User: A phenylalanine on a strand sits at the centre of this site on a DUF3836 domain-containing protein from Bacteroidota.

The target is MRVSIIIALLSIIYVQTASAQKVYSTDRQYQADVKVFVVDHEYQADLIVYKTDKDYRAKKSENKGIWFFTTKEYQADKKVFFVDHEYQADLKVYFTDKEYRAGWKKNDKKPLMY

The starting 68-residue minibinder is EEEEISALYKFALGDPDHRGAKKLVERYKKKGKEEEYKELAKQFIAALSKRDNKKARELAREMVKLAQ

In silico complex, binder last:
């Protein structure tokens, strides 16, 4: 096998994606583990989140900002309630369309999503 | 109410049939504003899909306000 083909294959294997956490969005505040405010810009966030629609990515939960939203509460690793104002929130989140951007900006808040 | 904001995010993020969203639709129907709701909901989903988080939040606030 040519070296360039081996490098390309290693590049594919090397692109490891973090396992998603299963998140349930509740419309009832008392059910929530975490109150979340969605900020306008990445620099304002505690956590940059990439939403995946692929349930198979959520088999092994990792707290790295990759979220799969469940439709059933009992399936979730964490339950979130979206608030309208920053002062109401435990966690400030920015949704990104670039998975490589996902991750914690404020490591002291990381335990909110354990 | 505060729960209405979260119900809209729940609707857009993968549970379009949940009870909270259906309650909002019924309020819009009673006010004769169902078509306005449908247009705002489409824009809200589109904003979230594009990760325009500011626009999405502004639309959610407008939808809740319109239901009052």
């Amino acid at each position: 096998m040519r070296v360039s083909i081996i490098i390309a294959l290693l590049s594919i294997i090397y692109v490891q994606t973090a396992s998603a956490q299963k998140v349930y969005s509740t419309d009832r505040q008392y059910q929530a583990d975490v109150k979340v405010f969605v900020v306008d810009h990445e620099y304002q966030a505690d956590l940059i989140v990439y939403k995946t629609d692929k349930d198979y990515r959520a088999k092994k939960s990792e707290n790295k900002g990759i979220w799969f939203f469940t439709t059933k509460e009992y399936q979730a690793d964490k339950k979130v309630f979206f608030v309208d104002h920053e002062y109401q929130a435990d966690l400030k989140v920015y949704f990104t369309d670039k998975e490589y951007r996902a991750g914690w900006k404020k490591n002291d808040k990381k335990p909110l999503m354990y | 109410e505060e729960e209405e904001i979260s119900a809209l995010y729940k609707f857009a993020l993968g549970d379009p049939d949940h009870r909270g969203a259906k309650k909002l639709v019924e309020r819009y129907k009673k006010k004769g504003k169902e078509e306005e709701y449908k247009e705002l909901a489409k824009q809200f989903i589109a904003a979230l899909s594009k990760r325009d988080n500011k626009k999405a939040r502004e639309l959610a606030r407008e939808m809740v306000k319109l239901a009052q």

How do they meet?

Model: That phenylalanine is the target's F82, and the binder's first helix lies across it. The fourth helix meets the target around V38, D40 and F95. All structures and binding effects here are computed, and none is measured. Each variant is compared with the reference, the best design so far.

User: Does the E2N, R51G variant hold onto the target as well as the starting design?

Model: Yes, and far better, the predictions say, so it becomes the reference. In helix 1, E2 only grazes the target, whereas N2 rests against target F81 and V83 and hydrogen-bonds to Q88 and the D84 backbone. A neutral amide plausibly suits that acidic neighbourhood. In the binder's loop, G51 gives up arginine's contacts with target F95, T96 and D97, but its backbone hydrogen-bonds to Y94. Either swap could account for the gain.

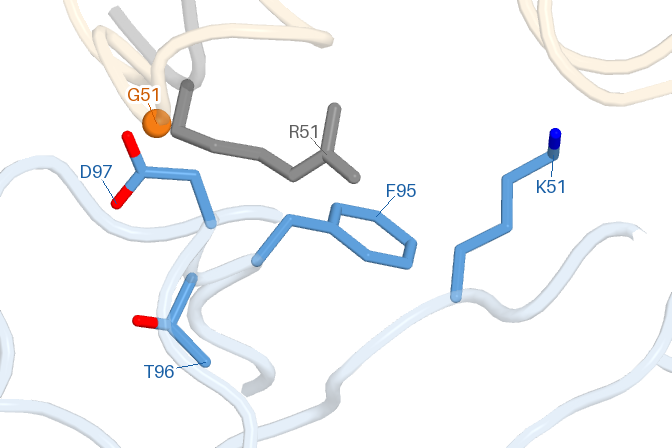
R51G near target K51, F95, T96 and D97, with the old side chain gray, the new one orange and target residues blue. Dashes in these pictures mark polar contacts in a single prediction; the text counts only contacts that most of the models share.

User: Tell me whether K10M, F11I and K50R together affect binding.

Model: They seem to: predicted binding improves, and all three carry forward. In helix 1, M10 trades lysine's hydrogen bond to target Y24 for a nonpolar fit along S25, T26 and D27, while the binder's H18 now bonds to Y24. Neighbouring position 11 has no lasting contact with either side chain, and position 50, in helix 3, still just brushes target D97. M10 is a plausible contributor, but it isn't isolated.

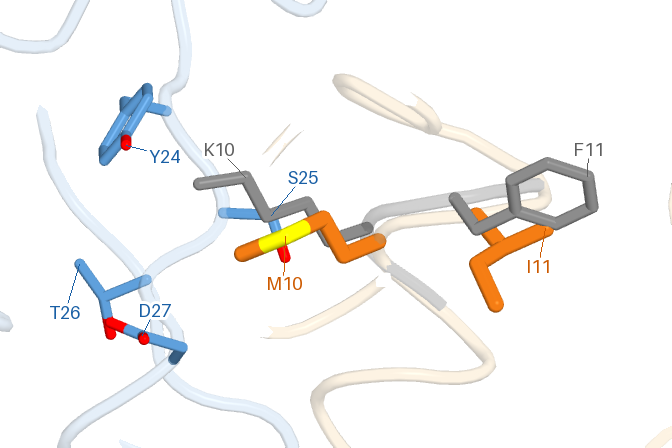
K10M and F11I, with target Y24, S25, T26 and D27.

User: Characterise the effect of S49K.

Model: Favourable: modelled binding improves, and K49 joins the reference. Like serine, this helix 3 lysine hardly reaches target D97, so its own contacts don't explain the gain. Elsewhere, the binder's S6 regains packing and a backbone hydrogen bond with target F82, both lost in the previous variant.

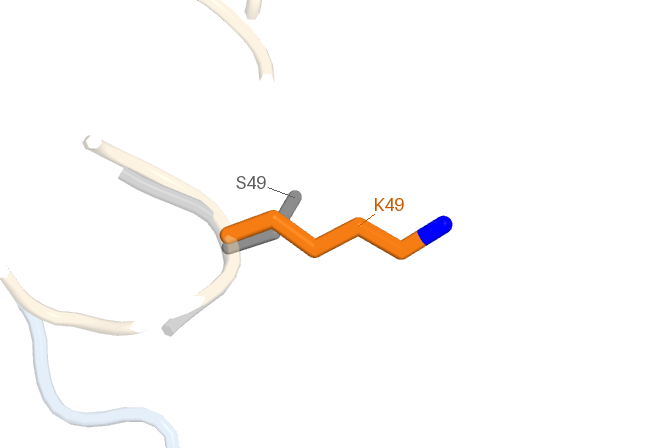
S49K, with no target residue close enough to draw.

User: Determine whether binding rises after I5M.

Model: No, it is predicted to fall, so I5 stays. This helix 1 isoleucine touches target F82 and D84, and methionine keeps only D84. The compact, branched side chain probably fits the aromatic ring better.

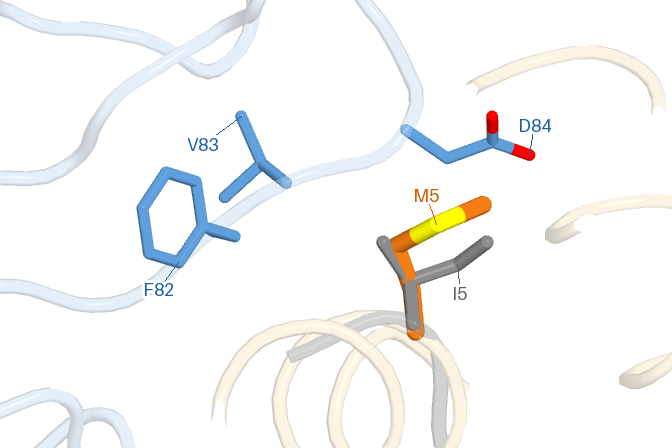
I5M beside target F82, V83 and D84.

User: Can you tell me how binding shifts, if at all, with R61H?

Model: It doesn't shift appreciably in the predictions, and R61 is retained. In helix 4, arginine forms a salt bridge with target D84 and bonds to its backbone. Histidine loses the bridge but still touches and hydrogen-bonds to D84, which apparently suffices.

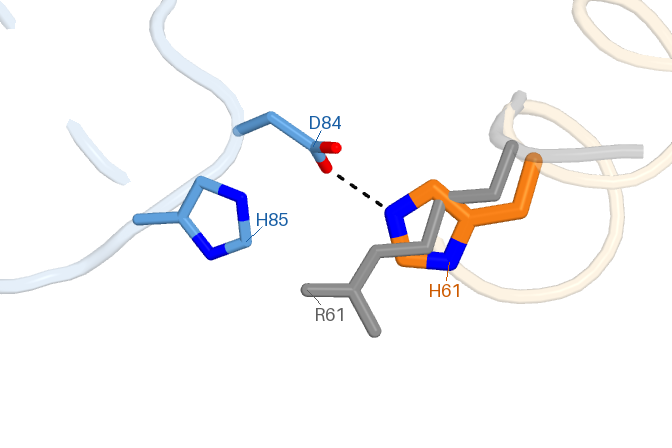
R61H beside target D84 and H85.

User: Does the M10Q variant hold on as well as the reference?

Model: No, it is expected to hold on less well. Glutamine hydrogen-bonds to target Y24 and the S25 backbone but loses methionine's contact with D27. Polar groups must shed water to form such bonds, which may cancel their benefit.

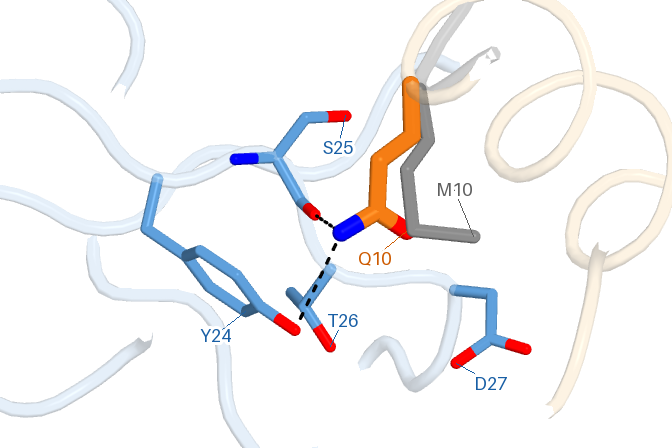
M10Q with target Y24, S25, T26 and D27.

User: Tell me whether E3D with G14E affects binding.

Model: It seems to: predicted binding weakens sharply, and the variant cannot be placed reliably on the target. In the reference's helix 1, E3 leans on target F81 and G14 skims F69. Aspartate shortens the reach at 3, and glutamate adds bulk and charge near an aromatic ring. Either could be responsible.

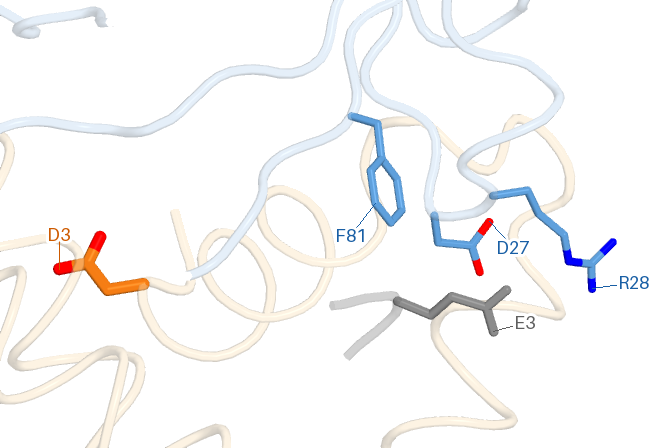
E3D laid onto the earlier design's pose, with target D27, R28 and F81.

User: Characterise the effect of M10I.

Model: Neutral: computed binding is essentially unaltered, so M10 stays. Isoleucine keeps the contacts with target S25 and D27 and adds T26, while the binder's S6 loses its hydrogen bonds to the target backbone. The gains and losses may offset each other.

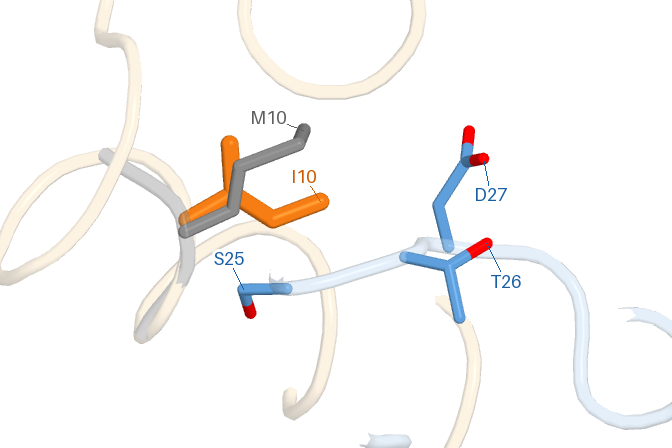
M10I against target S25, T26 and D27.

User: Determine whether binding rises after Y9V with K49H.

Model: No, it falls steeply in the predictions, leaving no trustworthy arrangement of the complex. Y9, in helix 1, spans target V38 and F82, and valine is probably too short to do so. K49 is only marginally near target D97, but since lysine helped there, its replacement may also matter.

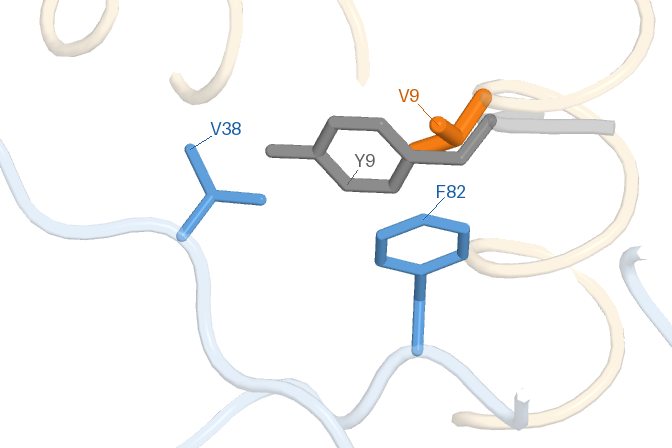
Y9V with target V38 and F82.

User: How does binding shift, if at all, with R50Y?

Model: Predicted binding stays about level, and the reference stands. Arginine and tyrosine both merely brush target D97, which suggests this edge position doesn't need a positive charge.

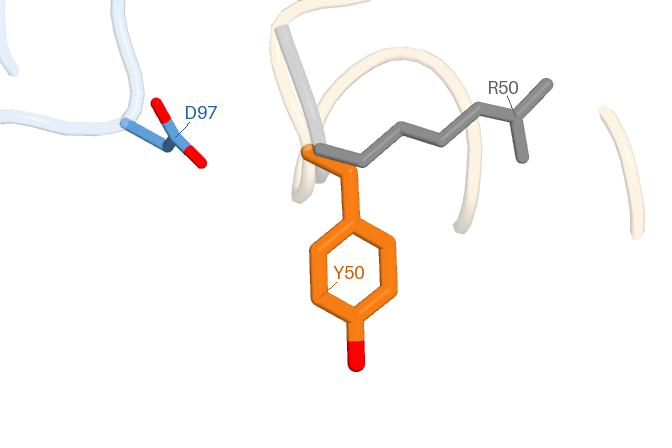
R50Y near target D97.

User: Does the S6K, R57I variant hold on as well?

Model: No, it is predicted to hold on far less well, with no dependable binding position. S6, in helix 1, nestles against target F81 and F82 and hydrogen-bonds to the T26 and F82 backbones, where lysine likely lacks room. R57, in helix 4, lies against target F37, bonds to the V38 backbone and pairs with D40. Isoleucine can supply neither polar interaction, so both swaps are suspects.

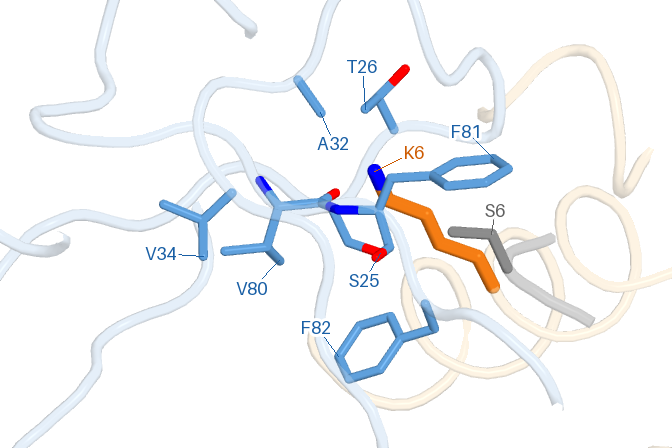
S6K laid onto the earlier design's pose, among target S25, T26, F81 and F82.

User: Tell me whether L13W, K54R and R57A together affect binding.

Model: They seem to: modelled binding weakens greatly. In helix 1, W13 meets the same target residues as leucine: K51, F69, F82 and F95. In helix 4, R54 keeps lysine's contact with target D40 and adds a hydrogen bond to H41, but A57 loses all of arginine's contacts. That loss is a likely cause, though tryptophan's bulk could contribute.

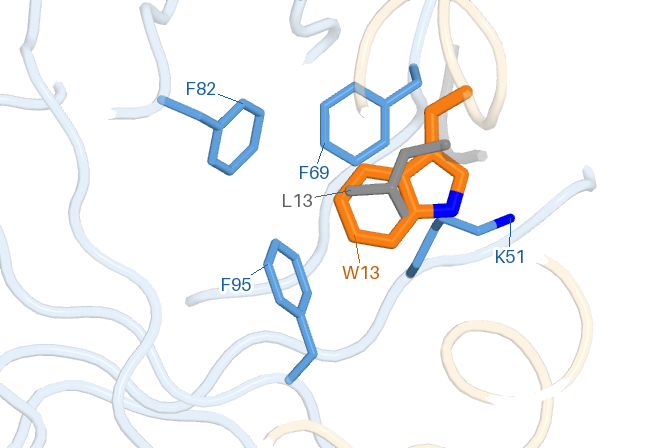
L13W among target K51, F69, F82 and F95.

User: Characterise the effect of N2Y with R50E.

Model: Strongly unfavourable: predicted binding suffers badly. Y2 touches only target F81, giving up V83 and the hydrogen bonds to D84 and Q88. E50 stays at the fringe of target D97, though now with a like charge. The lost bonds are the more visible explanation, but the swaps aren't separated.

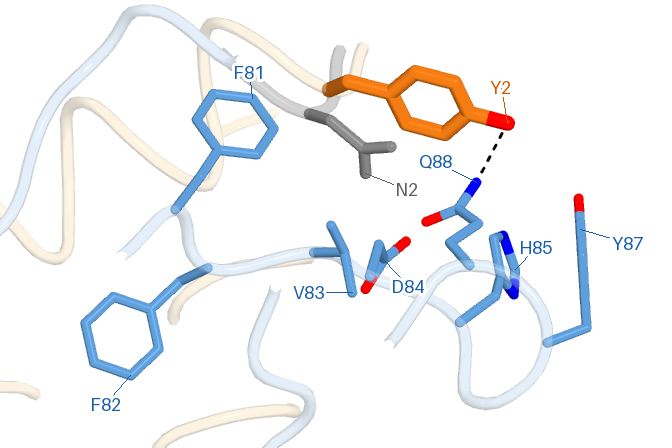
N2Y near target F81, V83, D84 and Q88.

User: Determine whether binding rises after K49R.

Model: No, it stays about flat in the predictions, so K49 remains. Where lysine scarcely reaches target D97, arginine forms a salt bridge with target D53 but also nears the positive target K51. Attraction and repulsion may cancel.

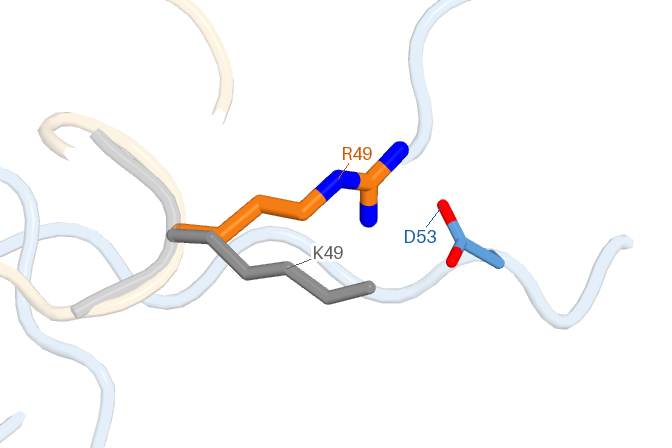
K49R with target D53.

User: How does binding shift, if at all, with S6R and D15E?

Model: It shifts far downward in the predictions, and how this variant would sit is uncertain. Arginine puts a long, charged side chain where serine fits against the target backbone at T26 and F82. Glutamate lengthens the loop residue that touches target T71. Crowding at 6 would fit the S6K variant too, although neither swap comes alone.

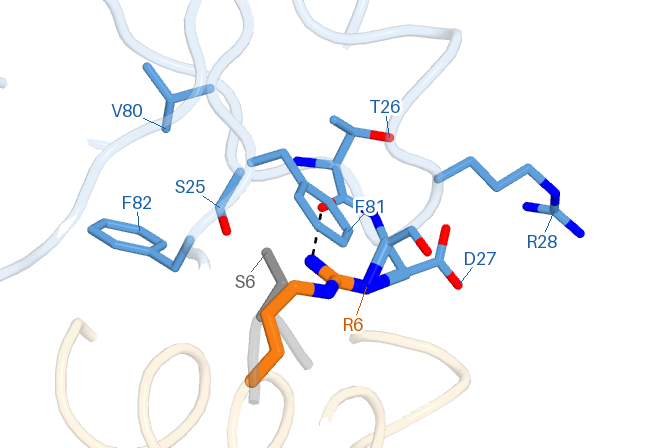
S6R laid among target S25, T26, D27, R28, F81 and F82.

User: Does the M10L variant hold on as well?

Model: No, its predicted hold is weaker. Leucine keeps methionine's contacts with target S25 and D27 and adds a backbone hydrogen bond to S25, but the binder's L13 loses target F95. Since isoleucine is tolerated, shape seems to matter beyond being nonpolar.

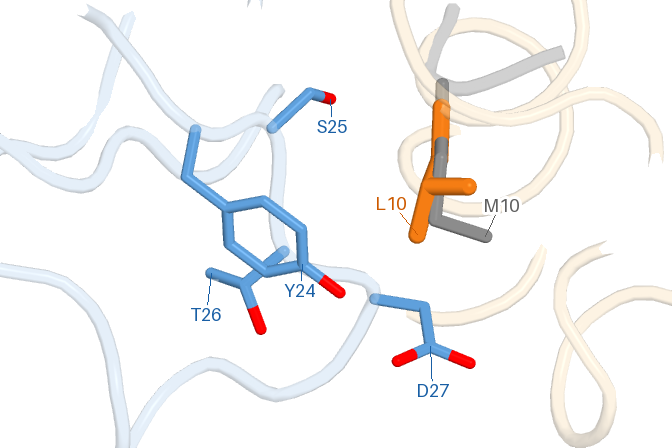
M10L with target Y24, S25, T26 and D27.

User: Tell me whether H18T, K49S and N53Y together affect binding.

Model: They seem to: computed binding drops heavily. T18, in a loop, loses histidine's hydrogen bond to target Y24, and S49 undoes an earlier helpful swap. In helix 4, N53 fits against target V38, Y94 and F95 and bonds to the F95 backbone. Tyrosine loses that bond and lies against target K51, F95 and T96 instead. All three could contribute.

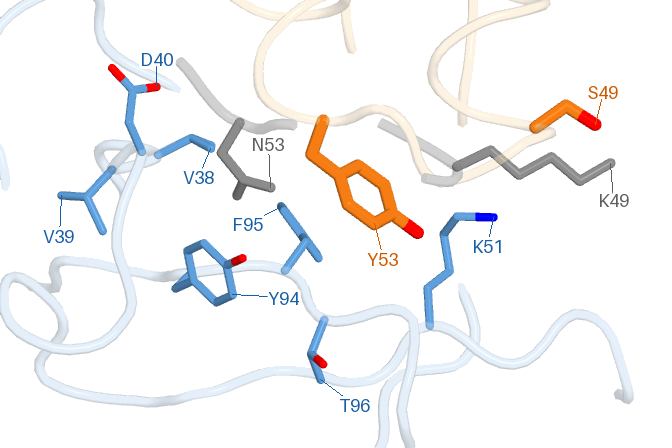
N53Y and K49S, with target V38, K51, Y94, F95 and T96.

User: Characterise the effect of N2I with G51W.

Model: Very unfavourable: expected binding is much weaker. Isoleucine's side chain cannot hydrogen-bond and keeps only target F81, much as tyrosine does at 2. W51 touches target K51, F95 and D97 but loses glycine's backbone bond to Y94. The added bulk apparently cannot replace the lost bonds, though the blame can't be divided.

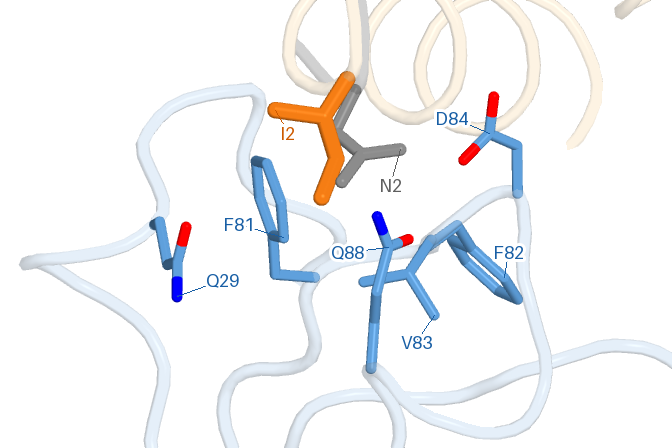
N2I near target F81, V83, D84 and Q88.

User: Determine whether binding rises after N53R.

Model: No, predicted binding falls drastically, and no reliable placement emerges. This lone swap shows that the binder's position 53 is sensitive. Arginine probably overfills the space by target V38, Y94 and F95, where asparagine bonds to the backbone, and the tyrosine variant fits that reading.

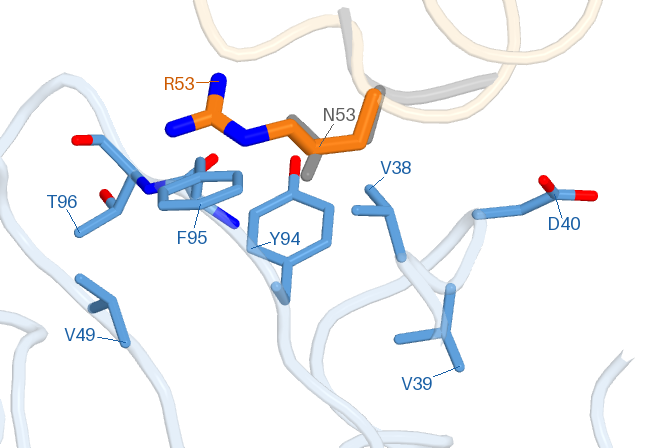
N53R laid onto the earlier design's pose, with target V38, V39, D40, Y94 and F95.

User: Which design comes out best overall?

Model: The one carrying E2N, K10M, F11I, S49K, K50R and R51G. It is predicted to bind far better than the start, with a confidently modelled interface.

Its sequence is ENEEISALYMIALGDPDHRGAKKLVERYKKKGKEEEYKELAKQFIAALKRGDNKKARELAREMVKLAQ

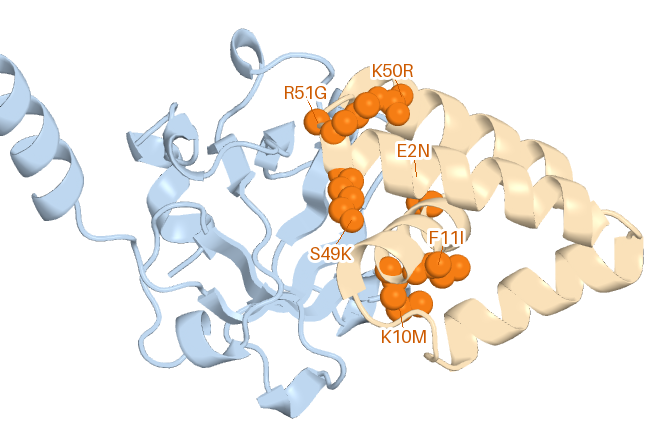
The final complex, with the target pale blue, the binder pale orange and side chains that differ from the start as orange spheres.

User: What does this target want from a binder?

Model: The predictions favour nonpolar cover for target F82 and its surroundings, from the binder's I5, Y9 and L13, with methionine or isoleucine at 10. They favour small polar residues that reach the target backbone: N2 at D84, S6 at T26 and F82, and N53 at F95. Glycine at 51 goes with a backbone bond to target Y94, R57 pairs with target D40, and arginine or histidine at 61 serves target D84. At the edge, 49 does well with lysine or arginine, and 50 accepts arginine or tyrosine.

The predictions disfavour methionine at 5, glutamine or leucine at 10, and arginine at 53. Evidence from combined swaps also argues, less directly, against bulk at 2, 6 and 51, shrinking Y9, and removing R57.